A phenylalanine, flanked by a histidine and an alanine, sits in one strand of our target, a MaoC-like domain-containing protein from Actinomycetes. The binder is a nanobody, numbered sequentially along its chain. Every structure and outcome here comes from computed models of the complex, with nothing measured.

Target: MTDYGSTATVFSQDDLDAFGIVSGGTGLIHTEPEYARTTSFGATLVQGIYLLAVVERQLCELVPNWADGGTISVKFVSPVKTGDEFRVHFASDPDEQNRVQIEAHAGDRVALAGTAQLPA

Starting nanobody: QVQLQESGGGLVQAGGSLRLSCAASGGLSFFFKMAWFRQAPGKAREFAAGIGVKSGSTDYEDSVKGRFTISRDNAKNTMYLQMNSLKPEDTAVYYCAASTTVTGLDLSRWDEYQYWGKGTQVTVSS

Here is the predicted structure of the unmutated complex.
Amino acid sequence: MTDYGSTATVFSQDDLDAFGIVSGGTGLIHTEPEYARTTSFGATLVQGIYLLAVVERQLCELVPNWADGGTISVKFVSPVKTGDEFRVHFASDPDEQNRVQIEAHAGDRVALAGTAQLPA
Amino acid sequence: QVQLQESGGGLVQAGGSLRLSCAASGGLSFFFKMAWFRQAPGKAREFAAGIGVKSGSTDYEDSVKGRFTISRDNAKNTMYLQMNSLKPEDTAVYYCAASTTVTGLDLSRWDEYQYWGKGTQVTVSS
């Protein structure tokens, strides 16, 4: 349910499973719904590297030479569950023209926050 | 503070052309995206054309596609809208918009733009 954003990402269990196969992120918390249901999270969790991949894909679209030297530094603030609406927000840094602030949300919760340094 | 100033509007006969300009007083470098929106009398404001400032990618509302071209000149801190083959239906106030923040990559969402010009009137007579 995306009211005004066409860029929200919703991860399915099939997505997590496929990413696990290619990345090696196959822990039970990512790939086994019945196991995940017994945890305090109550659902499977998206792999952190998968969340970063979504952020970097959007940076590549926004910044044409991102892959040529961009760097990213983030903290994972709270988990993202299958079915959550994951949205990435970018803001220009008023003090540094080559720095972008990043804040990503799962619903109304901050899931990931940090900065990107754009290539020179 | 950043201010957006439109120019280039006016009265033109159907089939004619106009070029709108949007000058950004603080420059374009802090924007992720810019766009032109238009509002005809008694209608809601609607997306006309948008551009990703860093990427150069563009998007157009279907009714203007092929007739309008959005561009920018970073050295002059100015965005342009070239409007060709104008129709009476293009009559509207045209607004320049820009964003220093984005959620998603859609150029057409008016609620993702924080900076707005005062608008310039375009009137196309038959």

Each round alters the incumbent, the best design so far. The starting nanobody has no reliable pose on the target, so its residues have no contacts we can trust.

Round one tries Val102→Ile, lengthening a branched side chain in the nanobody's CDR3 loop. Predicted affinity is lower. The pose remains uncertain, leaving no contacts to explain why.

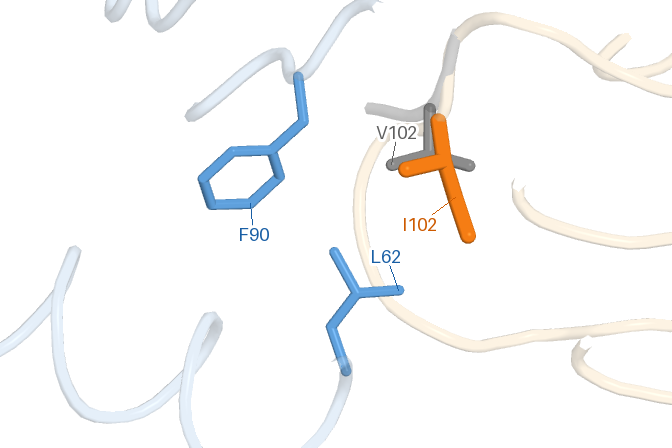
Val102→Ile with target Leu62 and Phe90, showing the old side chain in gray, the new in orange and target residues in blue. In every panel, a dashed line is a polar contact in that particular model; the text follows the consensus of the predictions, so the two can differ.

Round two, Arg109→Thr, replaces a long, positive CDR3 side chain with a short, neutral one. It underperforms in silico, again without a dependable placement.

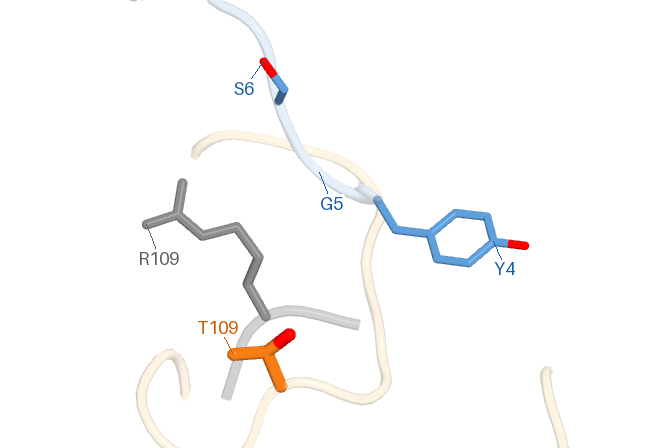
Arg109→Thr with target Tyr4, Gly5 and Ser6.

Asp111→Ser removes a negative charge from CDR3 in round three. Predicted affinity is essentially unchanged. Ser111 makes a backbone hydrogen bond to target Asp3, but this brings no clear gain, and the swap is dropped.

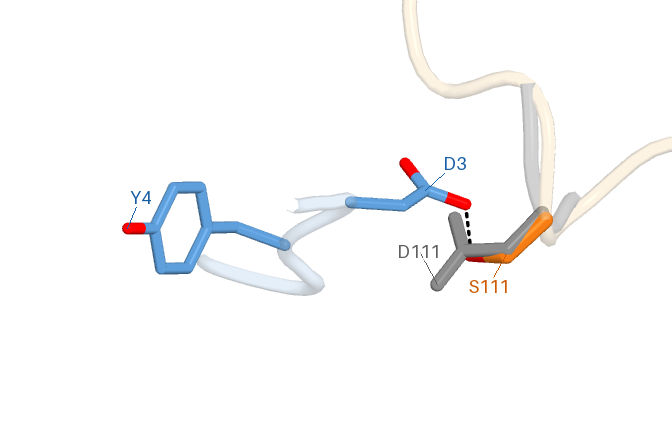
Asp111→Ser with target Asp3 and Tyr4.

Round four moves to CDR1, where Phe32→Tyr adds a hydroxyl to the ring. The variant underperforms in silico and finds no settled position.

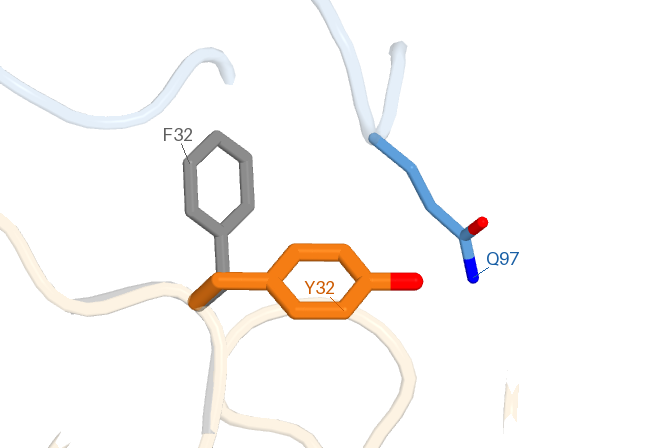
Phe32→Tyr with target Gln97, the old binder superimposed on the new pose.

In round five, Phe30→Lys trades another CDR1 ring for a flexible, charged chain. Predicted affinity is lower. Losing hydrophobic surface may matter, though the pose is too uncertain to tell.

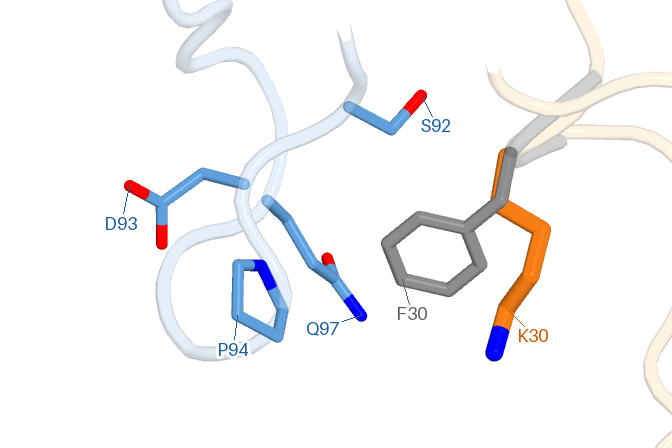
Phe30→Lys with target Ser92, Asp93, Pro94 and Gln97.

Round six combines Phe30→Leu in CDR1 with Thr100→Asp and Thr101→Ile in CDR3. Together they underperform in silico, with no trustworthy interface and no way to separate their effects.

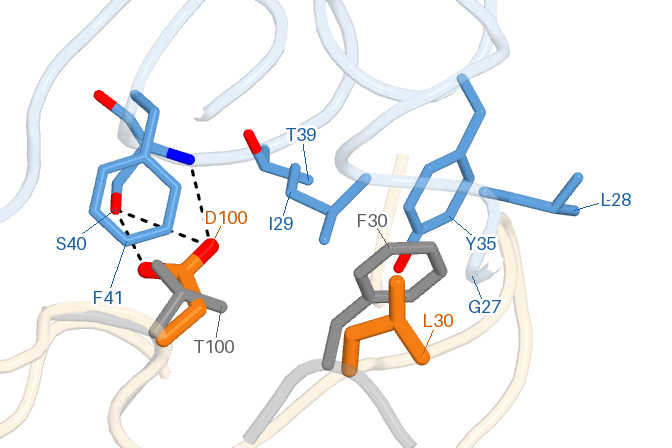
Phe30→Leu and Thr100→Asp with target Leu28, Ile29, Tyr35 and Phe41, the old binder superimposed on the new pose.

Leu105→Pro, in round seven, constrains the CDR3 backbone and removes an amide hydrogen. Predicted affinity falls. The docking stays unresolved, so the cost could lie in loop shape or in the missing leucine.

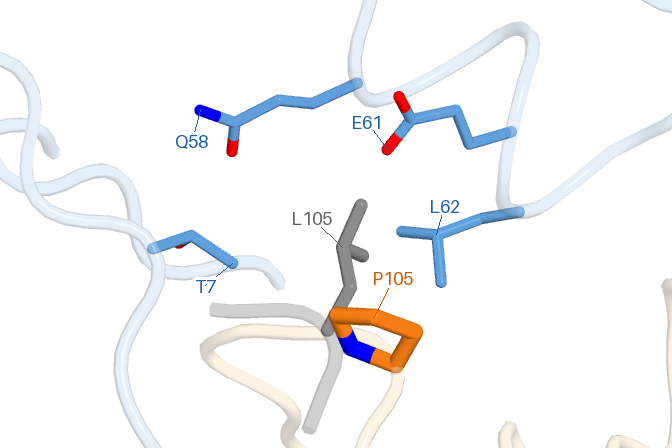
Leu105→Pro with target Thr7, Gln58, Glu61 and Leu62.

Round eight rewrites a stretch of CDR3 with Thr103→His, Gly104→Tyr and Leu105→Ile. This bulkier loop underperforms in silico and offers no credible contacts to interpret.

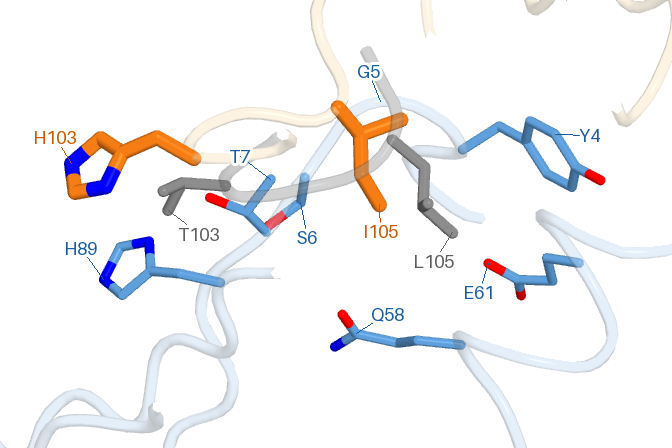
Thr103→His and Leu105→Ile with target Thr7, Gln58, Glu61 and His89.

Round nine tries Phe32→Leu, replacing the flat CDR1 ring with a smaller, branched hydrophobe. Predicted affinity is much higher, and this becomes the incumbent. A well-defined pose appears, with Leu32 resting against target Phe90, Ala91 and Ser92. Leucine probably fits where phenylalanine and tyrosine are too bulky, letting the neighboring CDR3 lie along the target's strand.

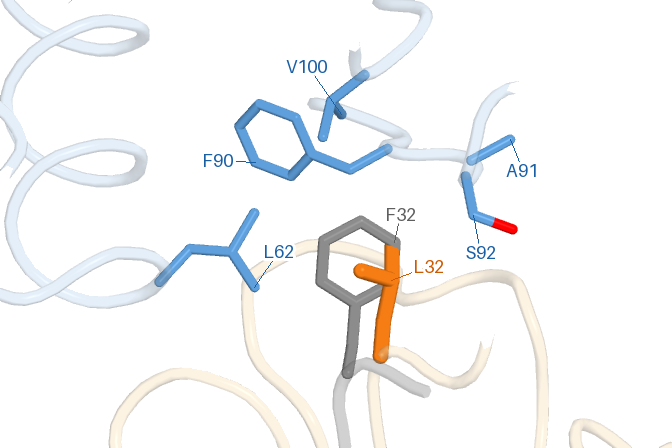
Phe32→Leu with target Leu62, Phe90, Ala91, Ser92 and Val100.

Round ten makes Leu32→Val, Asp59→Phe and Val102→Pro. Leu32 has the contacts just described, and Asp59 in CDR2 only grazes target Tyr4. Val102 lies against target Phe90, their backbones joined by a hydrogen bond. The variant underperforms badly in silico, and the defined pose is gone. Proline cannot donate a backbone hydrogen bond and valine has less reach than leucine, so either could contribute, as could the new ring at 59.

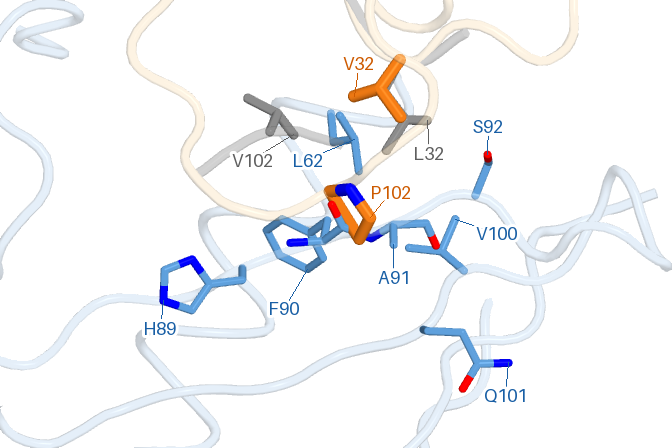
Val102→Pro and Leu32→Val with target Phe90, Ala91 and Ser92, the variant superimposed on the earlier pose.

Round eleven tests Arg109→Ser, where the arginine lightly brushes target Gly5 and Thr7. Predicted affinity drops sharply, and the nanobody loses its reliable placement. Such faint contacts hardly explain so large an effect. Since threonine also did worse here, arginine's reach or charge may matter.

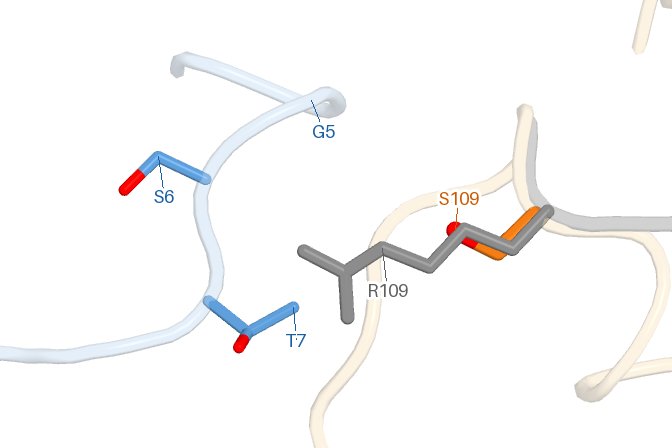
Arg109→Ser with target Gly5, Ser6 and Thr7, the variant superimposed on the earlier pose.

Ser29→Arg, Leu32→Arg and Arg109→Gln arrive together in round twelve. In the incumbent, Ser29 of CDR1 leans on target Gln97, Leu32 covers Phe90 through Ser92, and Arg109 skims Gly5 and Thr7. The trio underperforms by a wide margin in silico, with no convincing pose. A charge in Leu32's largely nonpolar niche is a plausible cause, but so is giving up Arg109.

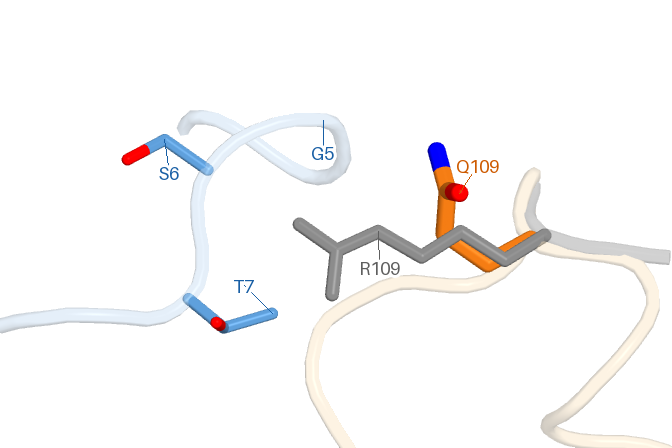
Arg109→Gln with target Gly5, Ser6 and Thr7, the variant superimposed on the earlier pose.

Round thirteen brings Ser55→Tyr to CDR2, where the serine just reaches target Glu61, Leu62 and Pro64. Predicted affinity is far lower, and the pose becomes uncertain. There may be too little room for a ring beside the target's helix.

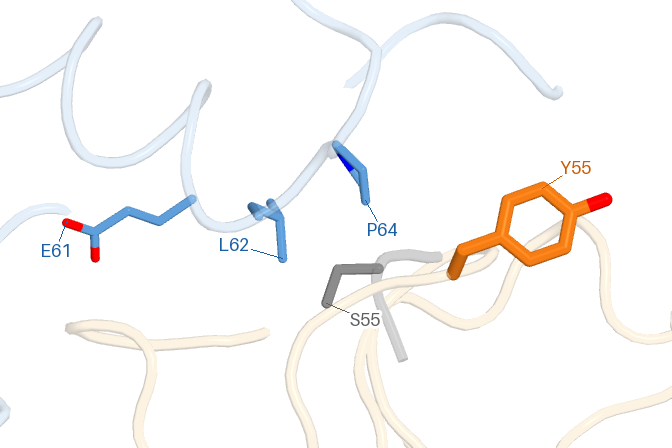
Ser55→Tyr with target Glu61, Leu62 and Pro64.

Next door, round fourteen makes Lys54→Leu, replacing a lysine that lies against target Leu118. It outperforms the incumbent in silico and is carried forward. Leu54 keeps that contact and adds target Leu62, while the nanobody's Phe30 loses touch with target Pro94. Two leucines are likely better company for another hydrophobe than for a charged amine.

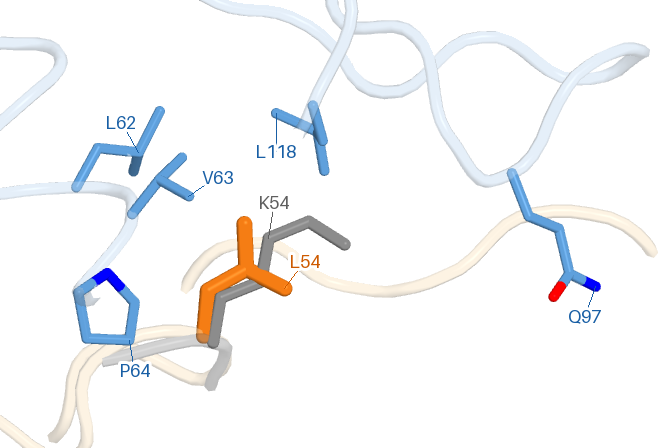
Lys54→Leu with target Leu62, Pro64 and Leu118.

Round fifteen combines Leu32→Met, Thr101→Leu and Val102→His. All three originals meet the same stretch of target: Leu32 at Phe90 through Ser92, Thr101 at Ala91, and Val102 at Phe90, with its backbone bond. Predicted affinity is much lower, and no dependable pose survives. Longer or bulkier side chains may crowd the strand, although no single swap can be blamed.

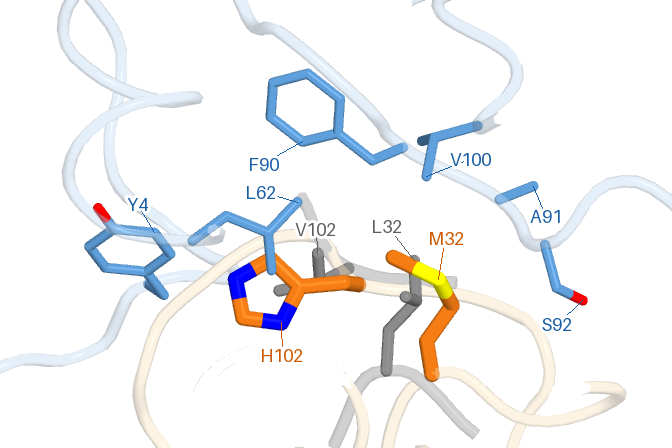
Leu32→Met and Val102→His with target Phe90, Ala91 and Ser92.

Round sixteen joins Leu28→Arg and Phe31→Leu in CDR1 with Val102→Ile. Neither Leu28 nor Phe31 touches the target consistently, while Val102 packs against and bonds to Phe90. Predicted affinity is higher, and all three swaps are kept. Arg28 grazes target Pro94 and Gln97, Leu31 still has no lasting partner, and Ile102 preserves valine's contacts. Elsewhere, the nanobody's Ser29 gains target Ser92, and Leu54 loses target Leu62.

The credit cannot be divided. Val102→Ile alone did worse in round one, so it may depend on the surrounding swaps, or simply be tolerated while they supply the gain.

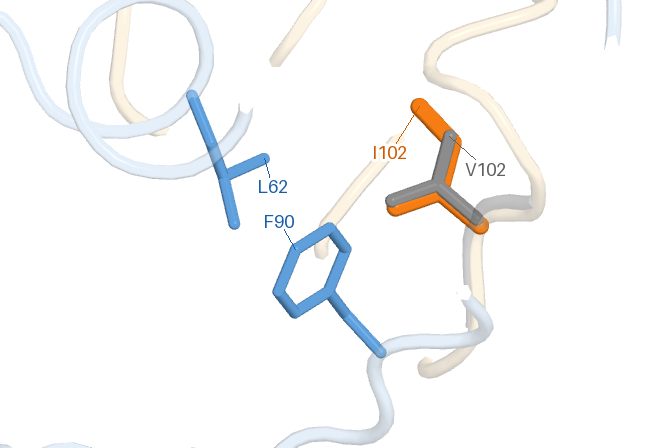
Val102→Ile with target Leu62 and Phe90.

That design is the overall best, carrying Leu28→Arg, Phe31→Leu, Phe32→Leu, Lys54→Leu and Val102→Ile. Its modelled interface is well defined, and its predicted affinity is far above the start's.

Final nanobody: QVQLQESGGGLVQAGGSLRLSCAASGGRSFLLKMAWFRQAPGKAREFAAGIGVLSGSTDYEDSVKGRFTISRDNAKNTMYLQMNSLKPEDTAVYYCAASTTITGLDLSRWDEYQYWGKGTQVTVSS

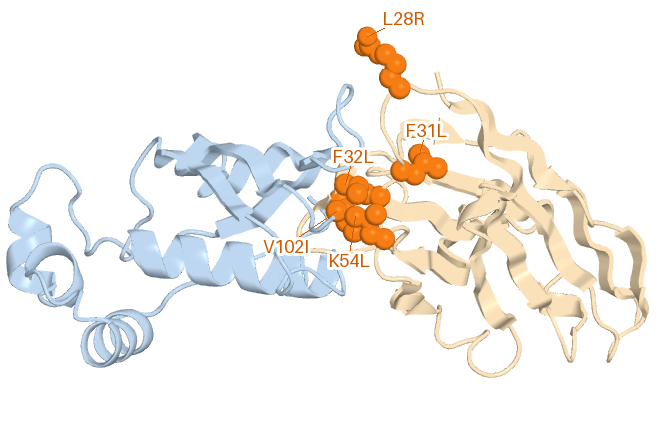
The final complex, with the target pale blue, the binder pale orange and side chains that differ from the start as orange spheres.

So what does this target want? The predictions favor a CDR3 that runs along its strand, with backbone hydrogen bonds from binder Thr100, Ile102 and Gly104 to target Ser92, Phe90 and Val88, respectively. Aliphatic side chains surround target Phe90: leucine at binder position 32, the clearest single gain, valine or isoleucine at 102, and Leu105, which also meets the helix at Gln58, Glu61 and Leu62.

On one flank, binder Phe30 lies against target Ser92, Gln97 and Val100. On the other, the models favor polar groups, with binder Thr103 hydrogen-bonding to target His89, and Asp106 and Arg109 to Ser6. In CDR2, leucine is preferred over lysine at 54.

The predictions argue against aromatic rings at binder positions 32 and 55, and against shortening Arg109. Proline or added bulk in the strand-pairing stretch of CDR3 also looks risky, though most of that evidence comes from combined swaps.